# Reading a nanobody interface on a DUF2794 protein

The target, a DUF2794 domain-containing protein or one domain of it: MSIQDLSGAFNASQPQNAGKPGPVFFERKELELILRLYGQHVASGDWRDYAIDQLADAVAFNIFRRSNEAPLYRIEKRPSLARKQGAFAVFNQAGMILKRGRELGPVLAVLDKRRFDVL

The starting nanobody binder: DVQLVESGGGVVQPGGSLRLSCVASGYTSDILIMGWYRQAPGKEREKVAHIILGVYTNYADSAKGRFTISRDESKNTVYLQMNSLRPEDTAAYYCRALLFDDLRFYWGQGTLVTVSS

Computed backbone of the complex, before any changes:
């Protein structure tokens, strides 16, 4: 399954936004949170690689356990949802949302191996 | 301009050791990940080891127990200590870095490692 299959008609509508928003980036503090979590799981051998996808309206950090397959997890920042359900989300390999929210830390907690409630 | 310069490659007998170095320069933002990749003739480039945020290390299965990645306290240099070298370790070894500013990977030019009798 490709990441583009999750973007549907809403990605196709991006060129029609007035004032064309600039590219989306993780802020320094956001990326540091992601990389700290990623590094802990890579060091333990649970996660093997990553990729960063820059979309028209979002940025995503993709986590892989198996080469050439869909990401095990995807951490997404989508600012258009900031005042709705929240800009940050974690998706599983099937593309289902595990957690969405306005603050990245609580959203990432769904993946925190040291917290028993994420098992 | 961001530059990564590898050194320490050479010809060594099986069972020998080499220490590779990669010096980064010309960057203006934090280097978040540094690592080593290799490419043997006719093969795809593959990860050997990387170090994340200067502290978290990860190794390819082929490198575990024989290779050690480390980083200088100045944070602009990464090393790969390669012990118990085998003929299948023969490859061009490349340094790679991920910089915070643009989330781009930068590659070095490579250093050759040949393991043969």
């Amino acid at each position: 399954m490709s990441i583009q299959d999750l973007s549907g008609a809403f990605n196709a509508s991006q060129p029609q936004n007035a004032g064309k928003p600039g590219p989306v980036f993780f802020e320094r503090k956001e990326l540091e949170l992601i990389l700290r979590l990623y590094g802990q799981h890579v060091a333990s051998g649970d996660w093997r690689d990553y990729a960063i996808d820059q979309l028209a309206d979002a940025v995503a950090f993709n986590i892989f356990r198996r080469s050439n397959e869909a990401p095990l997890y995807r951490i997404e920042k989508r600012p258009s949802l900031a005042r709705k359900q929240g800009a940050f989300a974690v998706f599983n390999q099937a593309g289902m949302i595990l957690k969405r929210g306005r603050e990245l830390g609580p959203v990432l907690a769904v993946l925190d191996k040291r917290r028993f409630d994420v098992l | 301009d961001v530059q990564l310069v590898e050194s320490g490659g050479g010809v060594v007998q099986p069972g020998g050791s080499l220490r590779l170095s990669c010096v980064a320069s010309g960057y203006t933002s934090d280097i978040l990940i540094m690592g080593w990749y290799r490419q043997a003739p006719g093969k795809e480039r593959e990860k050997v080891a990387h170090i994340i945020l200067g502290v978290y290390t990860n190794y390819a299965d082929s490198a575990k127990g024989r290779f050690t990645i480390s980083r200088d306290e100045s944070k602009n240099t990464v090393y790969l200590q390669m012990n118990s070298l085998r003929p299948e370790d023969t490859a061009a070894y490349y340094c790679r870095a991920l910089l915070f500013d643009d989330l781009r990977f930068y590659w070095g030019q490579g250093t050759l490692v040949t393991v043969s009798s």

The target site spans a helical stretch including L31, L35, Y38 and V42, strand residues R48 to Q54, and a loop carrying F25 and F26. Numbering runs sequentially along each chain, without an antibody scheme. All structures and binding effects here are inferred by computation, not observed. Each candidate alters the binder and is compared with the running best, initially the starting nanobody.

## 1. What does Y to D at position 56 do?

Y56, in CDR2, rests against target G39 and Q40. The swap is predicted to be deleterious. No reliable pose emerges, perhaps because a short, charged aspartate cannot cover the helix as the ring does.

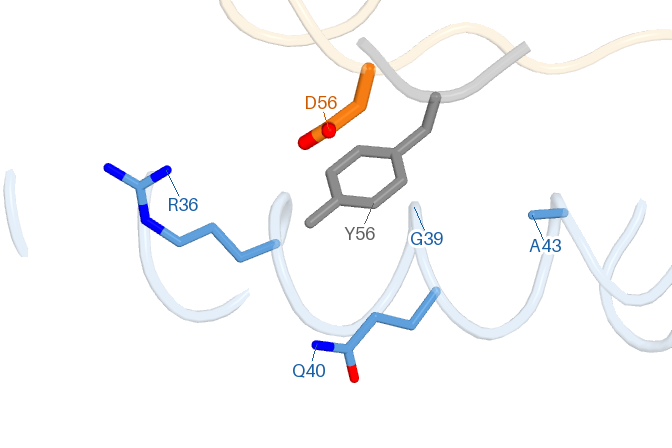
Y to D at position 56 near target G39 and Q40, with the old side chain gray, the new one orange and target residues blue. Each close-up shows one of several predicted models, with close polar atoms joined by dashes; the text goes by what most predictions agree on, which may be fewer bonds.

## 2. How does T to F at position 57 fare?

T57, also in CDR2, only grazes target V42 and A43. The predicted effect is neutral, so threonine stays. Phenylalanine merely brushes V42, suggesting that this position contributes little to the interface.

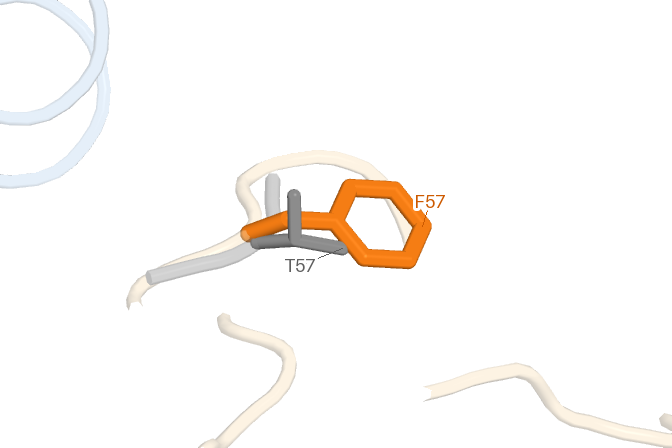
T to F at position 57, overlaid, with no target residue close enough to draw.

## 3. What comes of R to F at position 96?

R96, in CDR3, makes only glancing contact with target Y50. This swap is predicted to be deleterious. The candidate has no dependable pose, which so faint an original contact does not explain.

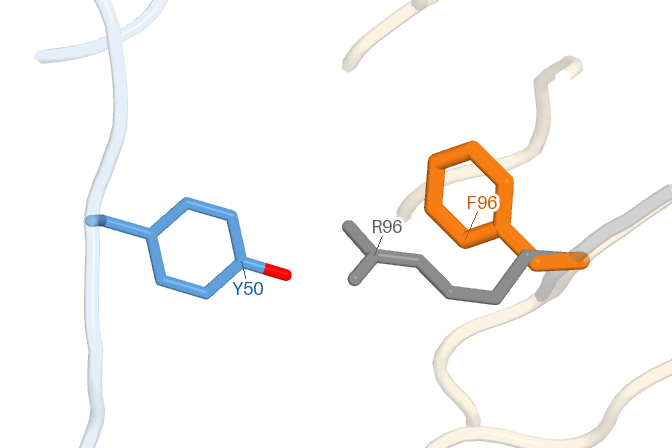
R to F at position 96, overlaid on the earlier pose beside target Y50.

## 4. What about D to R at position 101 with L to Q at position 103?

In CDR3, D101 has no lasting target contact, while L103 lies against target I52. The pair is predicted to be strongly beneficial and becomes the running best.

R101 just reaches target F25. Q103 packs against F25, F26 and L31 and hydrogen-bonds to the F26 backbone. Elsewhere, binder Y37 gains packing and a hydrogen bond with target D49, and binder H50 meets target Y38. Glutamine may anchor CDR3 to the target loop, but neither swap can be credited alone.

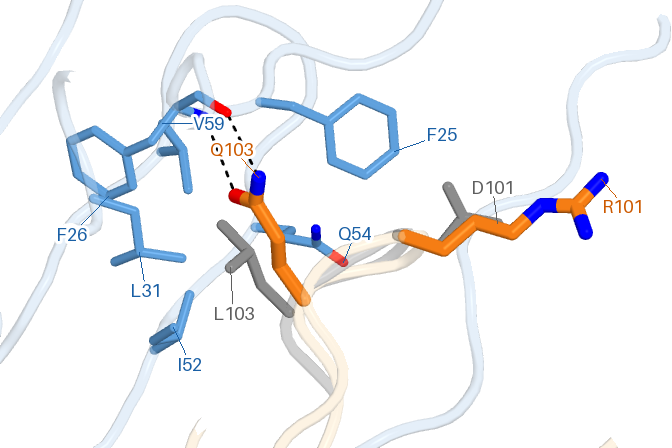
Overlay of D to R at position 101 and L to Q at position 103, with target F25, F26, L31 and I52.

## 5. What follows from I to V at position 52?

Binder I52, in CDR2, contacts target L35 and Y38. Valine is predicted to be beneficial and joins the running best.

V52 sits against Y38 and G39. Binder H50 now hydrogen-bonds to Y38 and touches V42, while binder Y56 reaches A43. The shorter side chain probably lets CDR2 settle more snugly on the helix.

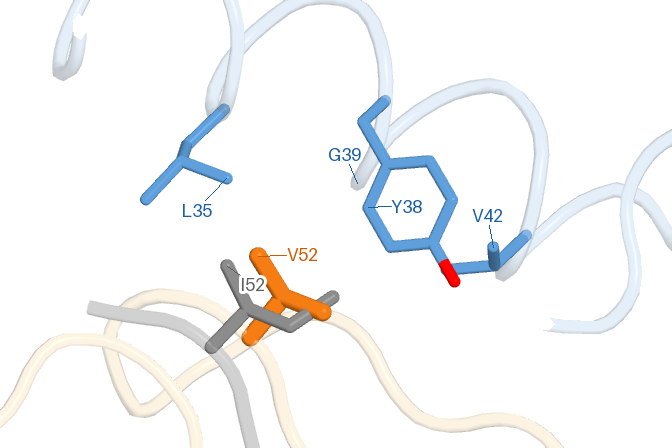
I to V at position 52, with target L35, Y38, G39 and V42.

## 6. How does N to I at position 58 turn out?

N58, in CDR2, packs against target V42 and hydrogen-bonds to its backbone. The predicted effect is deleterious.

Isoleucine touches Y38 and V42, but its side chain cannot hydrogen-bond. Despite new contacts elsewhere, binder H50, V52 and Y56 lose hold of target V42, G39 and A43, respectively. The asparagine's bond may keep CDR2 aligned.

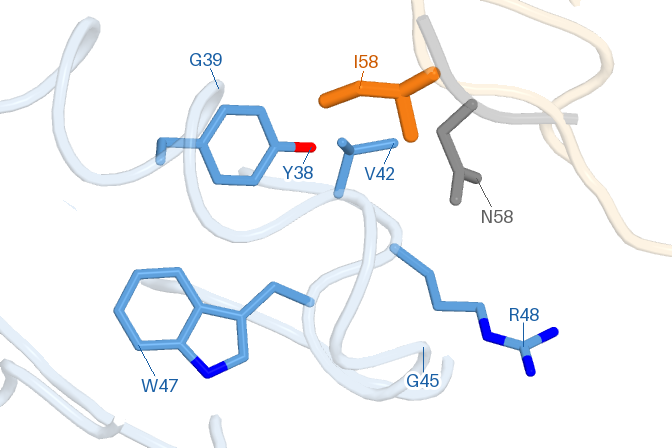
N to I at position 58, with target Y38, G39 and V42.

## 7. What does R to I at position 96 bring?

In the running best, R96 forms a salt bridge with target D49 and leans on Y50. Isoleucine is predicted to be deleterious. It makes no stable target contact, and binder H50 loses V42. A short, uncharged side chain apparently supplies neither the reach nor the charge needed here.

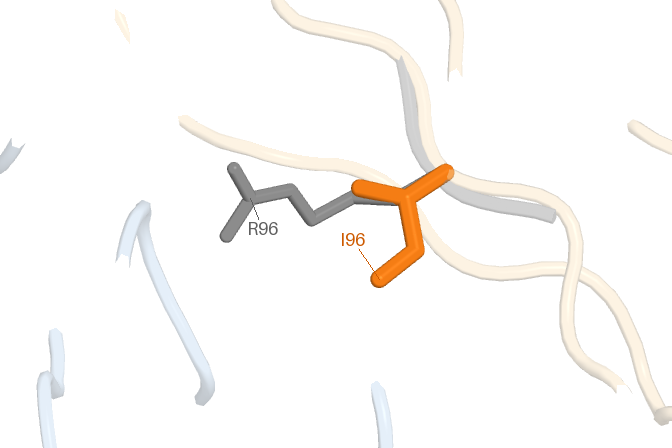
R to I at position 96, overlaid, with no target residue near enough to show.

## 8. What happens with L to I at position 98?

L98, in CDR3, nestles against target Y50 and I52. The swap is predicted to be deleterious. Isoleucine keeps the same partners, so the contacts offer no explanation, though branching nearer the backbone might fit less comfortably.

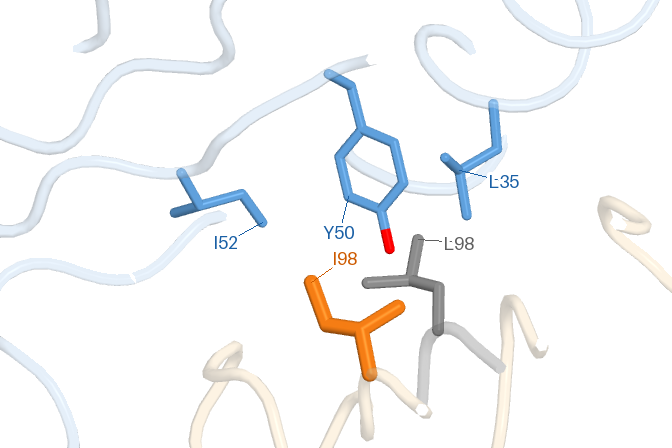
L to I at position 98, with target L35, Y50 and I52.

## 9. What about R to Y at position 96 with F to Y at position 100?

R96 engages target D49 and Y50, while F100, in CDR3, covers target E27 and R28. Together, the swaps are predicted to be strongly deleterious.

Y100 retains that packing and adds a hydrogen bond to the R28 backbone. Y96 instead touches target P15, and binder L98 loses Y50, among other rearrangements. The missing salt bridge is a plausible cause, although the two effects cannot be separated.

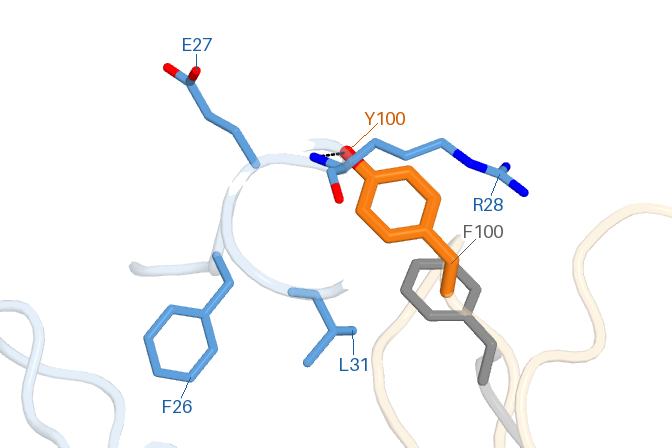
F to Y at position 100, with target F26, E27, R28 and L31.

## 10. How does R to F at position 96 fare in this background?

Unlike in candidate 3, the arginine being replaced pairs with target D49 and packs against Y50. The prediction is strongly deleterious.

Phenylalanine scarcely meets Y50. Binder H50 loses target V42 and Y50, and binder F105 loses A51. A ring seems unable to substitute for arginine's long, positively charged side chain.

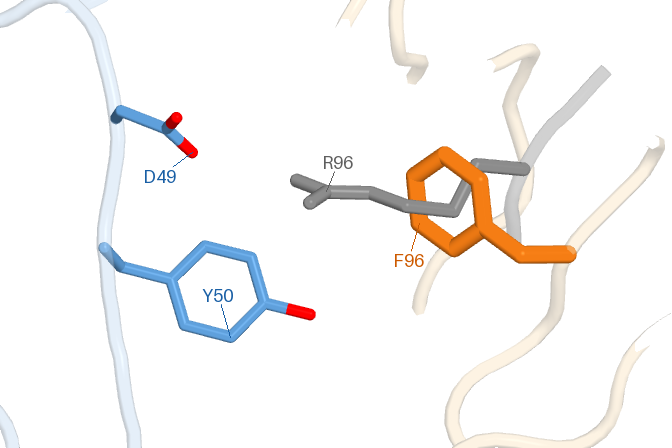
R to F at position 96, with target D49 and Y50.

## 11. Where does N to Y at position 58 lead?

N58 holds target V42 through packing and a backbone hydrogen bond. Tyrosine is predicted to be deleterious.

It keeps only the packing. Also gone are binder H50's hydrogen bond to Y38, binder Y56's contact with A43 and binder D61's salt bridge with R48. As with isoleucine, nonpolar contact seems a poor replacement for a well-placed amide.

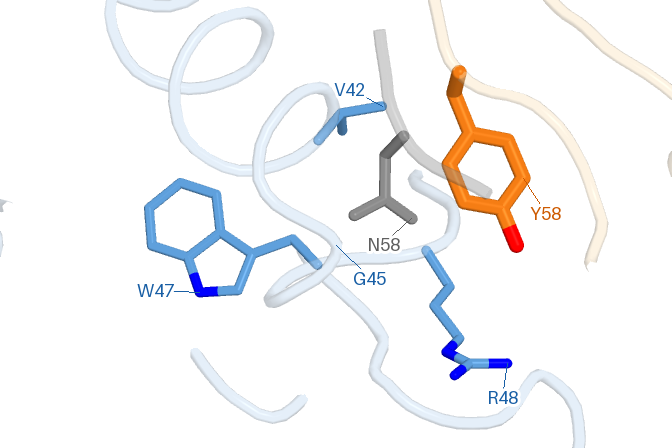
N to Y at position 58, with target V42, W47 and R48.

## 12. What is the effect of L to Y at position 53?

L53, in CDR2, lies against target L35. This candidate's swap is predicted to be deleterious. Tyrosine touches the same residue, leaving the result unexplained by contacts; its larger, more polar side chain may suit this leucine patch less well.

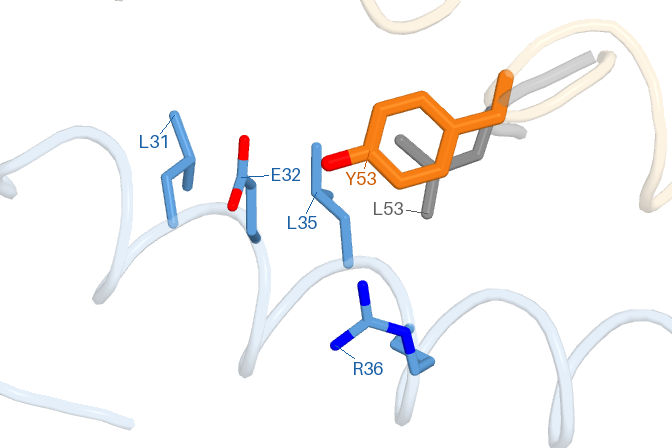
L to Y at position 53, with target L31, L35 and R36.

## 13. What about V to W at position 52 with Y to S at position 56?

V52 contacts target Y38 and G39, and Y56 spans G39, Q40 and A43. The combination is predicted to be strongly deleterious.

Tryptophan adds packing and a backbone hydrogen bond at L35, while serine has no steady partner. The pose shifts: binder E44 hydrogen-bonds to target S67, binder L32 leaves L35, and binder H50 loses its Y38 hydrogen bond and V42 contact. Crowding at 52, lost coverage at 56, or both could be responsible.

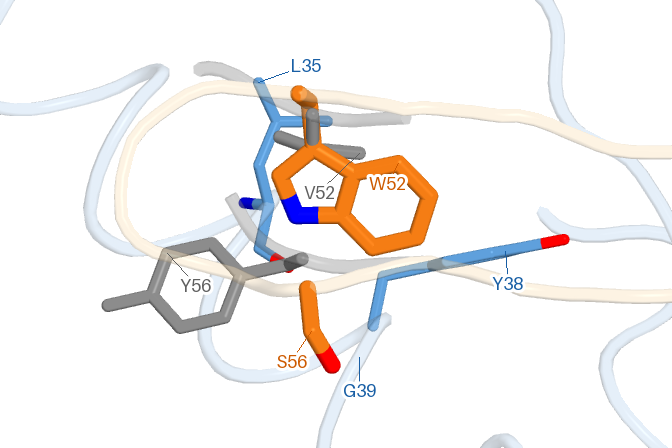
Overlay of V to W at position 52 and Y to S at position 56, with target L35, Y38 and G39.

## 14. What does F to T at position 105 change?

F105, in CDR3, packs against target Y50 and A51. Threonine is predicted to be strongly beneficial and enters the running best.

T105 keeps only Y50, while binder I33 loses target L35 and binder L98 loses target I52. These losses do not explain the gain. Possibly a smaller residue that favors extended backbones fits more easily beside the target strand.

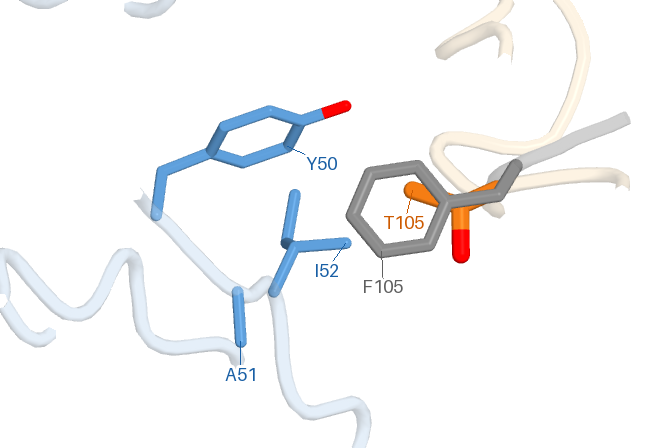
F to T at position 105, with target Y50, A51 and I52.

## 15. How does D to N at position 102 compare?

D102, in CDR3, hydrogen-bonds through its backbone to target Q54. The swap is predicted to be neutral and is not kept. Asparagine preserves that bond, though binder H50 loses its packing against Y38. The negative charge appears dispensable.

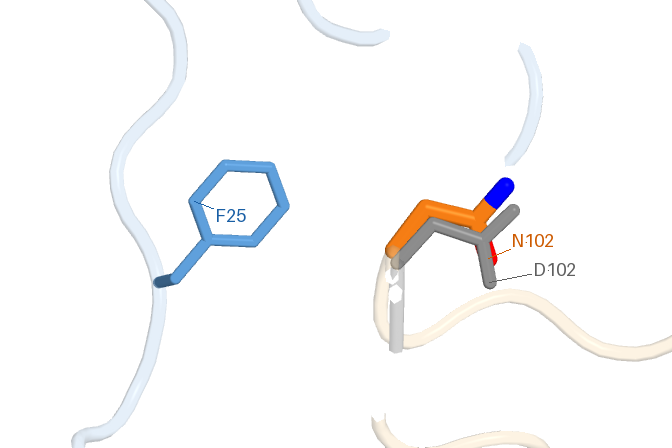
D to N at position 102, with target F25.

## 16. What results from D to P at position 102?

D102 again starts with its backbone bond to target Q54. Proline is also predicted to be neutral, so aspartate remains.

Proline, which lacks a backbone NH, makes no persistent target contact. Meanwhile binder R101 packs against F25 and binder Q103 against target I52, perhaps offsetting the lost bond.

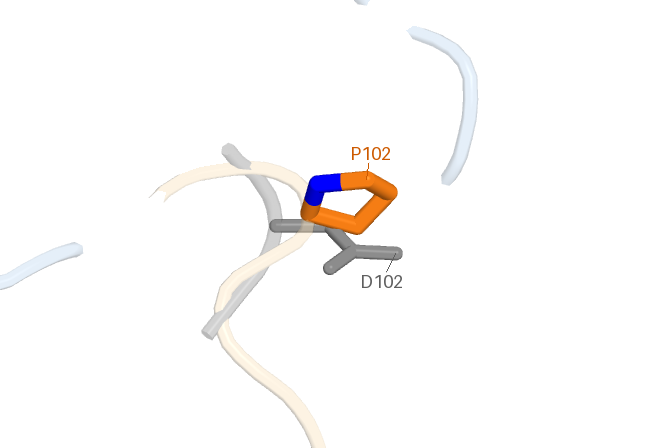
D to P at position 102, overlaid, with no target residue close enough to draw.

## What does this target want from a binder?

The overall best is candidate 14, predicted to bind far better than the start, with a confidently modelled interface. It carries V52, R101, Q103 and T105.

Its sequence: DVQLVESGGGVVQPGGSLRLSCVASGYTSDILIMGWYRQAPGKEREKVAHIVLGVYTNYADSAKGRFTISRDESKNTVYLQMNSLRPEDTAAYYCRALLFRDQRTYWGQGTLVTVSS

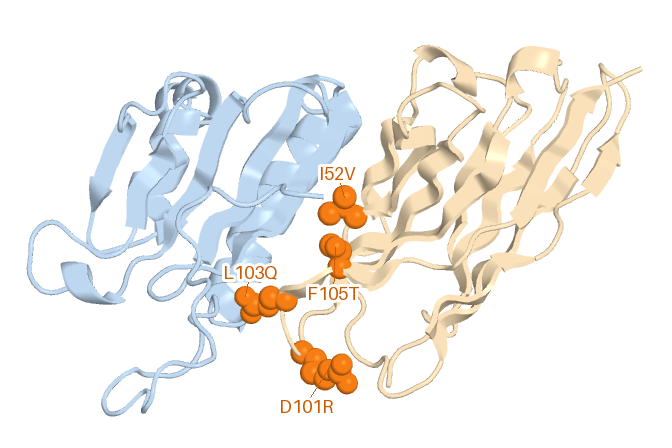
The final complex, with the target pale blue, the binder pale orange and side chains that differ from the start as orange spheres.

Along the target helix, the predictions favor a compact valine at binder position 52, leucine at 53, tyrosine at 56 and asparagine at 58 to bond with the V42 backbone. Binder H50 supports this face by hydrogen-bonding to target Y38.

Along the target strand, they favor arginine at binder position 96 opposite D49, with leucine at 98 and a small threonine at 105 against Y50. At the target loop, they favor binder Q103 bonding to the F26 backbone, tested only together with R101. Binder positions 57 and 102 tolerate the swaps tried.

The predictions argue against replacing R96 with uncharged residues, giving up the amide at 58, shortening Y56, or using tyrosine at 53 or isoleucine at 98. Well-placed polar partners and a close fit appear to matter more than added bulk.